# Substitutions in a nanobody against CbiX

Target, the cobalamin biosynthesis protein CbiX from Arcobacteraceae (possibly a single domain of it): MNSLILIAHGSRVEDSNNEVVSLIKRLKDKNKDENLCISYAFLELAEPSIEHSIKEQIKKGCKKIILLPYFLAQGKHVKVDIPNEINKYKDLHKNIEFVLLPHLGANDMIIDLILSNAKGKI

Starting nanobody, numbered sequentially along its chain: QVQLQESGGGLVQAGGSLRLSCAASGRTSDILIMGWFRQAPGKEREFVAAVDWVGDITYNADSVKGRFTISRDNAKNTVSLQMNSLKPEDTAVYYCAAASRNRRVEEFANYWGQGTQVTVSS

This is the structural model for those sequences.
């Protein structure tokens, strides 16, 4: 069984965190893969933490955990903090495959999305 | 509106086990978190355990870790609390709780059940 964890920054503003939760609900509703569990984590300021979310996926029997940073730009969190956090859990759970994907903004489909949004207004 | 119905309370000897169940009805599609609080005579209501309905993440109070297990039923509107290695200190009214807006683990509840008595004798 595989797990996808969306990693967001976290905020003291609950509405910001609730947008992430709503996104996960919609992702789960659209997901057709019965072998893919979808969850989320926050880097700071909100629950669940990355550690807590990973432990829960392992407890469910997931052998592969895919982590996607929900960030548009590559800052210190994407370059340093998230990779360092994930490397700790690779060392602790050698029987689990951890795959850290590039942040969402690095996907070339973001270009098509931006242009599509603009075309409705030009 | 969400309505909550607890079941499974009762009298048990110390060291024994008991399973509580709670079924939600009404506008259950909006549930974000569901779980259990308890209140002993003369004490404040305290958090016991919860399930994040969106991320499928479980939370436990330190006082019950390793002894109590919260789980989601195959009917996704039901949570159960398996209580093992019960102690006289676990004697309390146990309340099912749910929230549709607030995800704060120790403060989440918008909706409450009527409560079910758990009594642990020596």
């Amino acid at each position: 069984m595989n797990s996808l964890i969306l990693i967001a920054h976290g905020s003291r503003v609950e509405d910001s965190n609730n947008e992430v939760v709503s996104l996960i609900k919609r992702l789960k509703d659209k997901n057709k893969d019965e072998n893919l569990c979808i969850s989320y984590a926050f880097l700071e300021l909100a629950e669940p933490s990355i550690e807590h979310s990973i432990k829960e996926q392992i407890k469910k029997g997931c052998k592969k955990i895919i982590l996607l940073p929900y960030f548009l730009a590559q800052g210190k969190h994407v370059k340093v903090d998230i990779p360092n956090e994930i490397n700790k859990y690779k060392d602790l759970h050698k029987n689990i495959e951890f795959v850290l994907l590039p942040h969402l903004g690095a996907n070339d489909m973001i270009i098509d999305l931006i242009l599509s949004n603009a075309k409705g207004k030009i | 509106q969400v309505q909550l119905q607890e079941s499974g309370g009762g009298l048990v000897q110390a060291g024994g086990s008991l399973r509580l169940s709670c079924a939600a009805s009404g506008r259950t599609s909006d549930i974000l978190i569901m779980g259990w609080f308890r209140q002993a005579p003369g004490k404040e209501r305290e958090f016991v355990a919860a399930v994040d309905w969106v991320g499928d993440i479980t939370y436990n109070a330190d006082s019950v870790k390793g002894r109590f297990t919260i789980s989601r039923d195959n009917a996704k509107n039901t949570v159960s609390l398996q209580m093992n290695s019960l102690k006289p200190e676990d004697t309390a009214v146990y309340y099912c709780a749910a929230a549709s807006r607030n995800r704060r683990v120790e403060e989440f509840a918008n909706y409450w059940g009527q409560g079910t008595q758990v009594t642990v004798s020596s």

The structures and binding effects below are predicted by computation, and none comes from an experiment.

## 1. What do G55A, N102L and E106R do to the starting nanobody?

The calculation favors this candidate, which becomes the best design so far. In CDR3, N102 has no lasting contact, whereas leucine lies against the target's V21 and F42 and hydrogen-bonds to its N18 through the backbone. In CDR2, A55 trades glycine's backbone bond to target S39 for one to K60 and rests against S39 and Y40. R106, like the glutamate before it, makes no stable contact.

Elsewhere, binder R101 gains a salt bridge to target D15, while binder D56 loses its bridge to K60. Covering hydrophobic surface plausibly helps, but no single substitution can be credited.

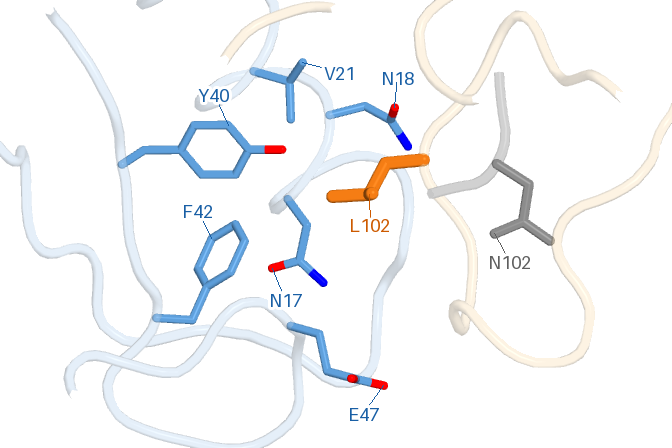
N102L near target N18, V21 and F42, with the old binder laid onto the new pose, the old side chain gray, the new one orange and target residues blue. Here and below, any dashes link polar atoms that lie close in one sampled model; the description keeps to bonds found in a majority of the models.

## 2. How do I57K, T58H and R101I compare with the best design so far?

They rank far lower and are dropped. No reliable binding pose emerges, so only the old contacts offer clues. I57 lies against the target's P48, H52 and E56, T58 hydrogen-bonds to its H52, E56 and K59, and R101 pairs with its D15. Adding charge at a packing position, enlarging the threonine or removing the salt bridge could each be costly.

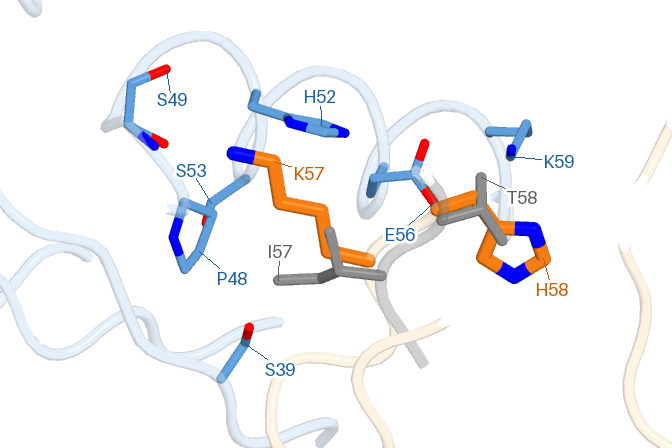
I57K and T58H near target P48, H52, E56 and K59, with the variant laid onto the earlier design's pose.

## 3. What happens with T58N alone?

The ranking is about the same, and threonine stays. Asparagine keeps the backbone hydrogen bonds to target H52 and E56 but loses the other bonds to E56 and K59. Meanwhile, binder D56 regains its salt bridge to target K60. Either that compensates, or the lost bonds contribute little.

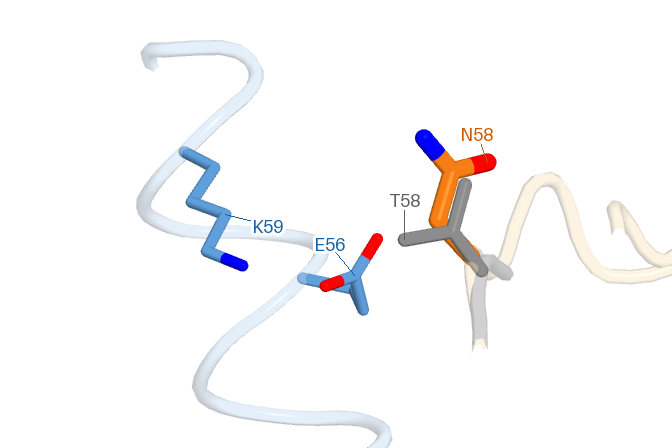
T58N beside target E56 and K59.

## 4. Does R104P make a difference?

The calculation has no real preference, so the best design so far is unchanged. Arginine and proline both merely graze the target's E14. Despite their opposite charges, R104 and E14 form no salt bridge, which may explain why the arginine is dispensable.

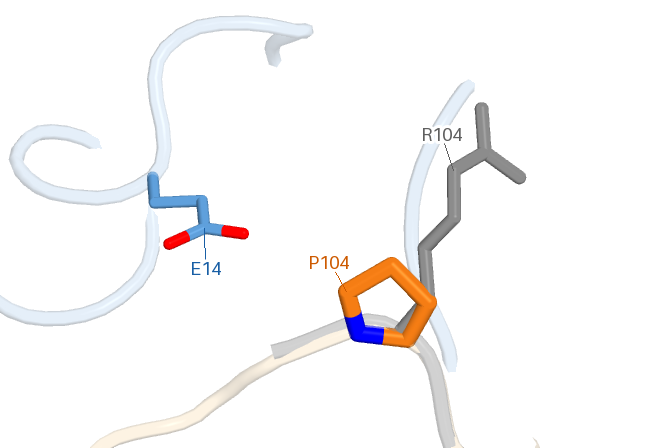
R104P beside target E14.

## 5. How do I57T, Y59F and L102I fare together?

This candidate is disfavored and set aside. The more polar T57 keeps contact with target E56 but leaves P48 and H52. F59, lacking tyrosine's hydroxyl, shifts from target E47 to P48 while staying against H52. I102, branched closer to its backbone than leucine, holds target N18 and V21 but no longer reaches F42. Binder A55 also leaves target S39. The changes are chemically modest, but together they seem to loosen the fit.

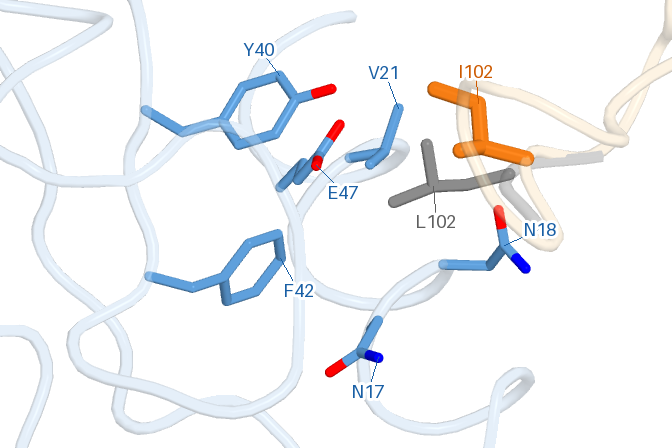
L102I among target N18, V21, Y40 and F42.

## 6. What comes of I57V, R104P and V105I?

The candidate ranks higher, and all three substitutions are carried forward. V57 gives up target H52 but, unlike threonine, retains P48 as well as E56. I105 stays against target E47 and adds a backbone hydrogen bond to it, while P104 still only brushes E14.

CDR2 contacts also shift. Binder D56 recovers its salt bridge to K60, A55 gains P48 but loses S39 and K60, and V54 loses its backbone bond to K28. Since R104P was neutral alone, the gain more likely involves position 57 or 105.

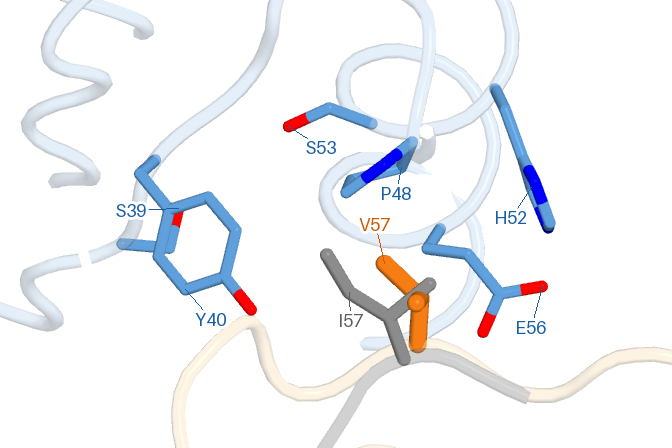
I57V near target P48, H52 and E56.

## 7. Where do D56L, Y59W and I105L lead?

They rank far below the best design so far and are discarded, with no dependable pose to inspect. Leucine cannot reproduce the salt bridge from binder D56 to target K60. Tryptophan may be too bulky for Y59's place against target E47 and H52, and L105 alters the shape presented to E47. Their effects cannot be separated.

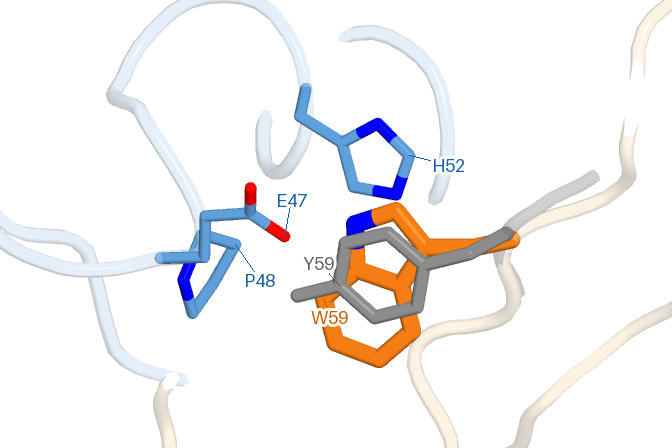
Y59W near target E47, P48 and H52.

## 8. What is the effect of A55G, R101L and L102R?

The calculation disfavors the combination, so it is not kept. Without its methyl group, position 55 loses its packing against target Y40 and P48. L101 loses both D15 and N18. R102 finds a salt bridge to target E14, contact with N17 and a hydrogen bond to the E47 backbone, but abandons V21 and F42. These gains, along with a few elsewhere, apparently cannot make up for the lost packing and the D15 bridge.

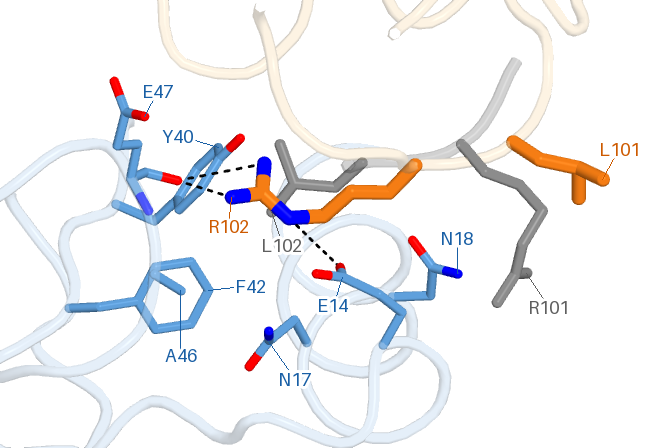
L102R and R101L near target E14, N17, N18, F42 and E47.

## 9. How does the design respond to D52N, A55R and R101N?

It ranks much lower, and the substitutions are dropped. The calculation cannot settle on a pose. Asparagine removes the charge from binder D52, which hydrogen-bonds to target Y40, and from R101, which pairs with target D15. Arginine may also crowd the space that A55 occupies against Y40 and P48.

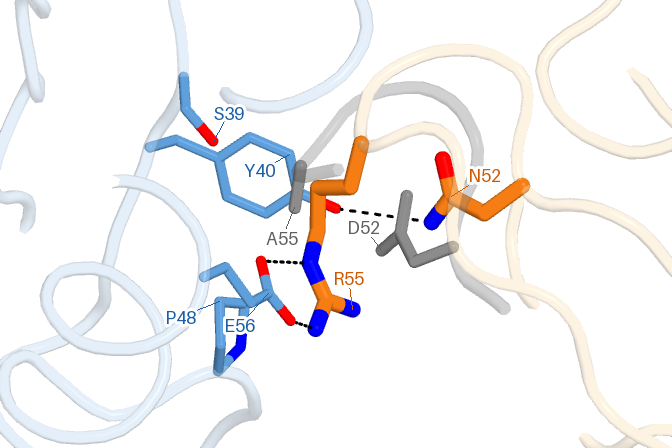
A55R and D52N near target S39, Y40 and P48.

## 10. What does R101T do by itself?

The candidate ranks lower, so arginine remains. R101 forms a salt bridge with target D15 and lies along N18, whereas the short, neutral threonine loses D15 and hardly reaches N18. This isolated change suggests that length and positive charge matter here, consistent with the setbacks in every earlier candidate that replaced R101.

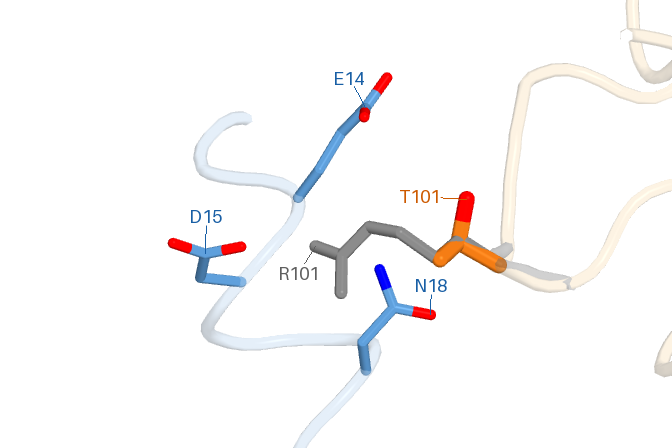
R101T near target E14, D15 and N18.

## 11. How does L32V in CDR1 fare?

The calculation favors valine, and this candidate becomes the best design so far. Both leucine and valine rest against the target's V21, a natural partner for a hydrophobic side chain. The gain belongs to this substitution, but the contacts do not explain it.

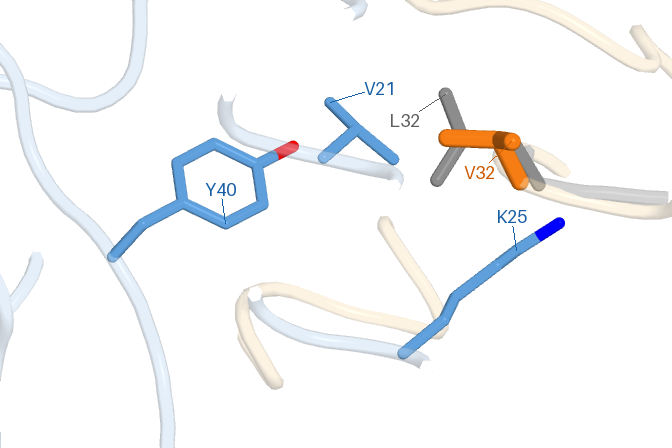
L32V near target V21, K25 and Y40.

## 12. What follows from D30E, R101L and I105V?

Together they rank lower and are left behind. In CDR1, the longer E30 still only skims target K25. V105 rests against target E47, which I105 touches only lightly in the best design so far. L101 keeps contact with target N18 but cannot form the salt bridge to D15. Given the result for R101T, that loss is the likeliest cause.

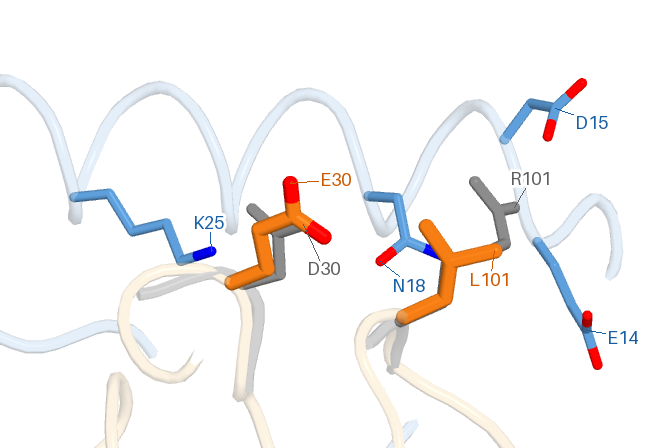
R101L and D30E with target D15, N18 and K25.

## 13. What do V54N, A55I and T58M bring?

The calculation strongly disfavors them, and none is kept. V54 sits against the target's V21, I24, K25 and Y40, a largely hydrophobic patch. Polar N54 retains only K25 of these, though it adds a backbone bond to K28. I55 adds contact with target S39 and a backbone bond to K60, while M58 keeps only its backbone bonds to H52 and E56.

Binder D56 also loses its salt bridge, and L102 leaves target Y40. Uncovering the hydrophobic patch is a plausible cost, though not an isolated one.

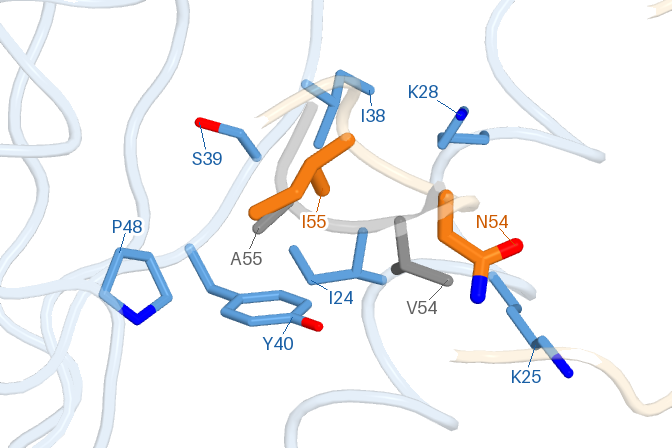
A55I and V54N near target I24, K25, K28, Y40 and P48.

## 14. What is the result of Y59L alone?

It ranks far lower, so tyrosine stays. Binder Y59 spans the target's E47 and H52, while leucine reaches only H52. Hydrophobicity alone seems insufficient. Phenylalanine and tryptophan also appeared in lower-ranked combinations, so tyrosine's particular ring size and hydroxyl may be what suits this site.

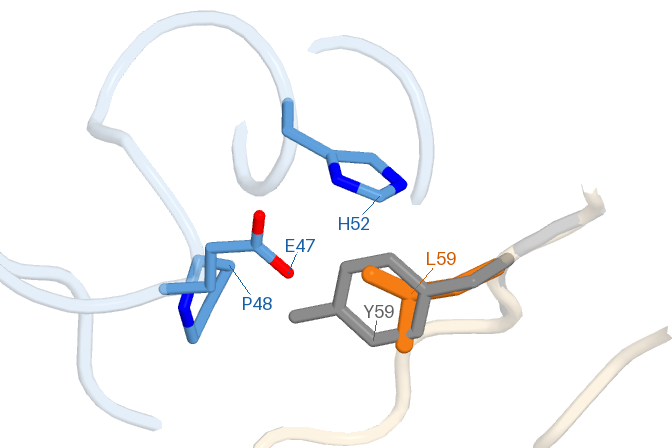
Y59L near target E47, P48 and H52.

## 15. How do V54Q, Y59R and R101T perform?

The ranking falls sharply, and the candidate is rejected. Its placement on the target is too uncertain to give contacts. Glutamine puts a polar group where V54 meets the target's hydrophobic patch, and arginine removes the ring that lies against E47 and H52. R101T is already disfavored on its own.

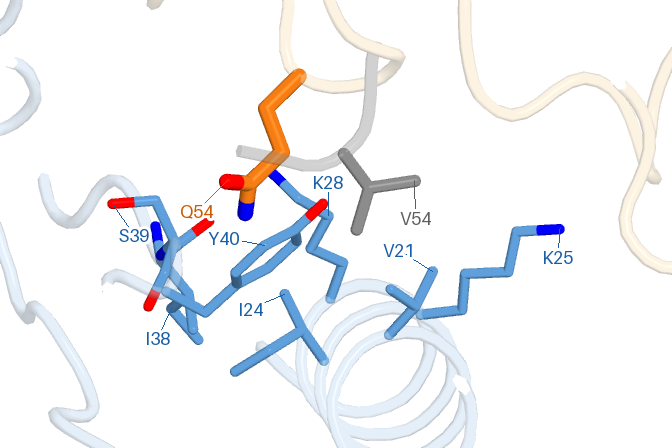
V54Q near target V21, I24, K25 and Y40, with the variant laid onto the earlier design's pose.

## 16. What changes with D52T?

This substitution alone ranks far lower and is not adopted. No trustworthy pose is found. Binder D52 hydrogen-bonds to target Y40, and a carboxylate is a good acceptor for a tyrosine hydroxyl. Threonine may lack the reach or charge to replace it, and the neutral asparagine also featured in a strongly disfavored candidate. A role for D52 in shaping CDR2 is possible too.

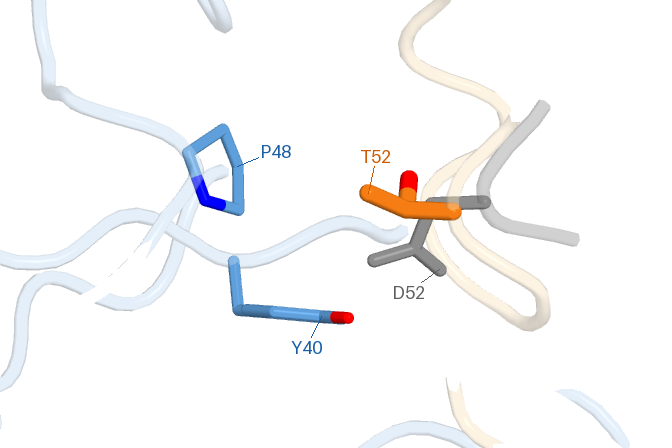
D52T near target Y40 and P48.

## 17. How do D56N, Y59R and R101W work out?

The calculation disfavors them heavily, leaving the best design so far in place. Again the pose is unresolved. N56 and W101 lack the charges that pair with target K60 and D15, and R59 replaces the tyrosine against E47 and H52. Any of these losses could contribute.

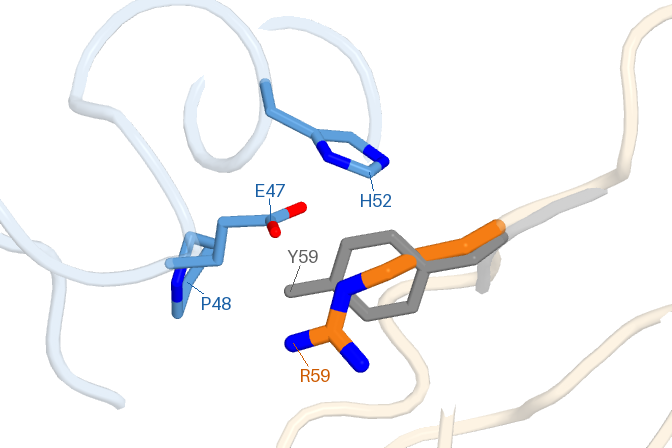
Y59R near target E47, P48 and H52, with the variant laid onto the earlier design's pose.

## The final design and what the target wants

Candidate 11 is the best overall, carrying L32V, G55A, I57V, N102L, R104P, V105I and E106R. It ranks far higher than the starting nanobody, and its predicted interface is moderately confident.

Final sequence: QVQLQESGGGLVQAGGSLRLSCAASGRTSDIVIMGWFRQAPGKEREFVAAVDWVADVTYNADSVKGRFTISRDNAKNTVSLQMNSLKPEDTAVYYCAAASRLRPIREFANYWGQGTQVTVSS

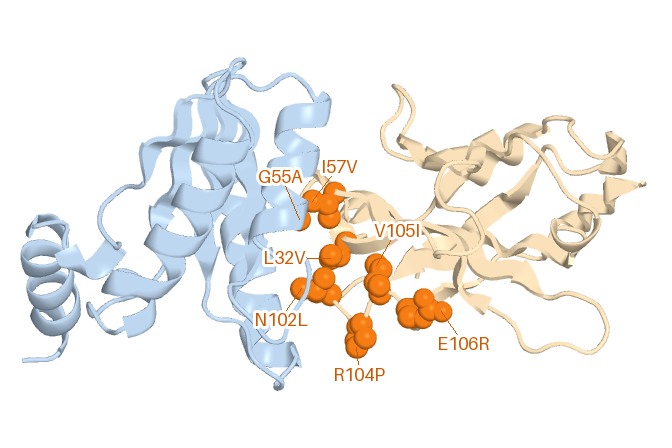
The final complex, with the target pale blue, the binder pale orange and side chains that differ from the start shown as orange spheres.

The predictions favor hydrophobic cover around the target's V21, I24, Y40, F42 and P48. The binder supplies it with compact side chains at V32, V54, A55 and V57, and with L102 reaching to F42. Of these, only V32 was tested alone.

Single substitutions give the clearest support for keeping aspartate at binder position 52 to bond with Y40, tyrosine at 59 to span E47 and H52, and arginine at 101 to pair with D15. An acidic residue at 56, facing target K60, also appears useful, although that evidence comes from combinations. Position 58 bonds to target H52 and E56 through its backbone and accepts threonine or asparagine, while 104 tolerates arginine or proline.

The predictions argue against replacing D52, Y59 or R101 and, less directly, against polar residues at 54 and 57, bulky ones at 55, and trading the hydrophobic contacts of L102 for polar ones.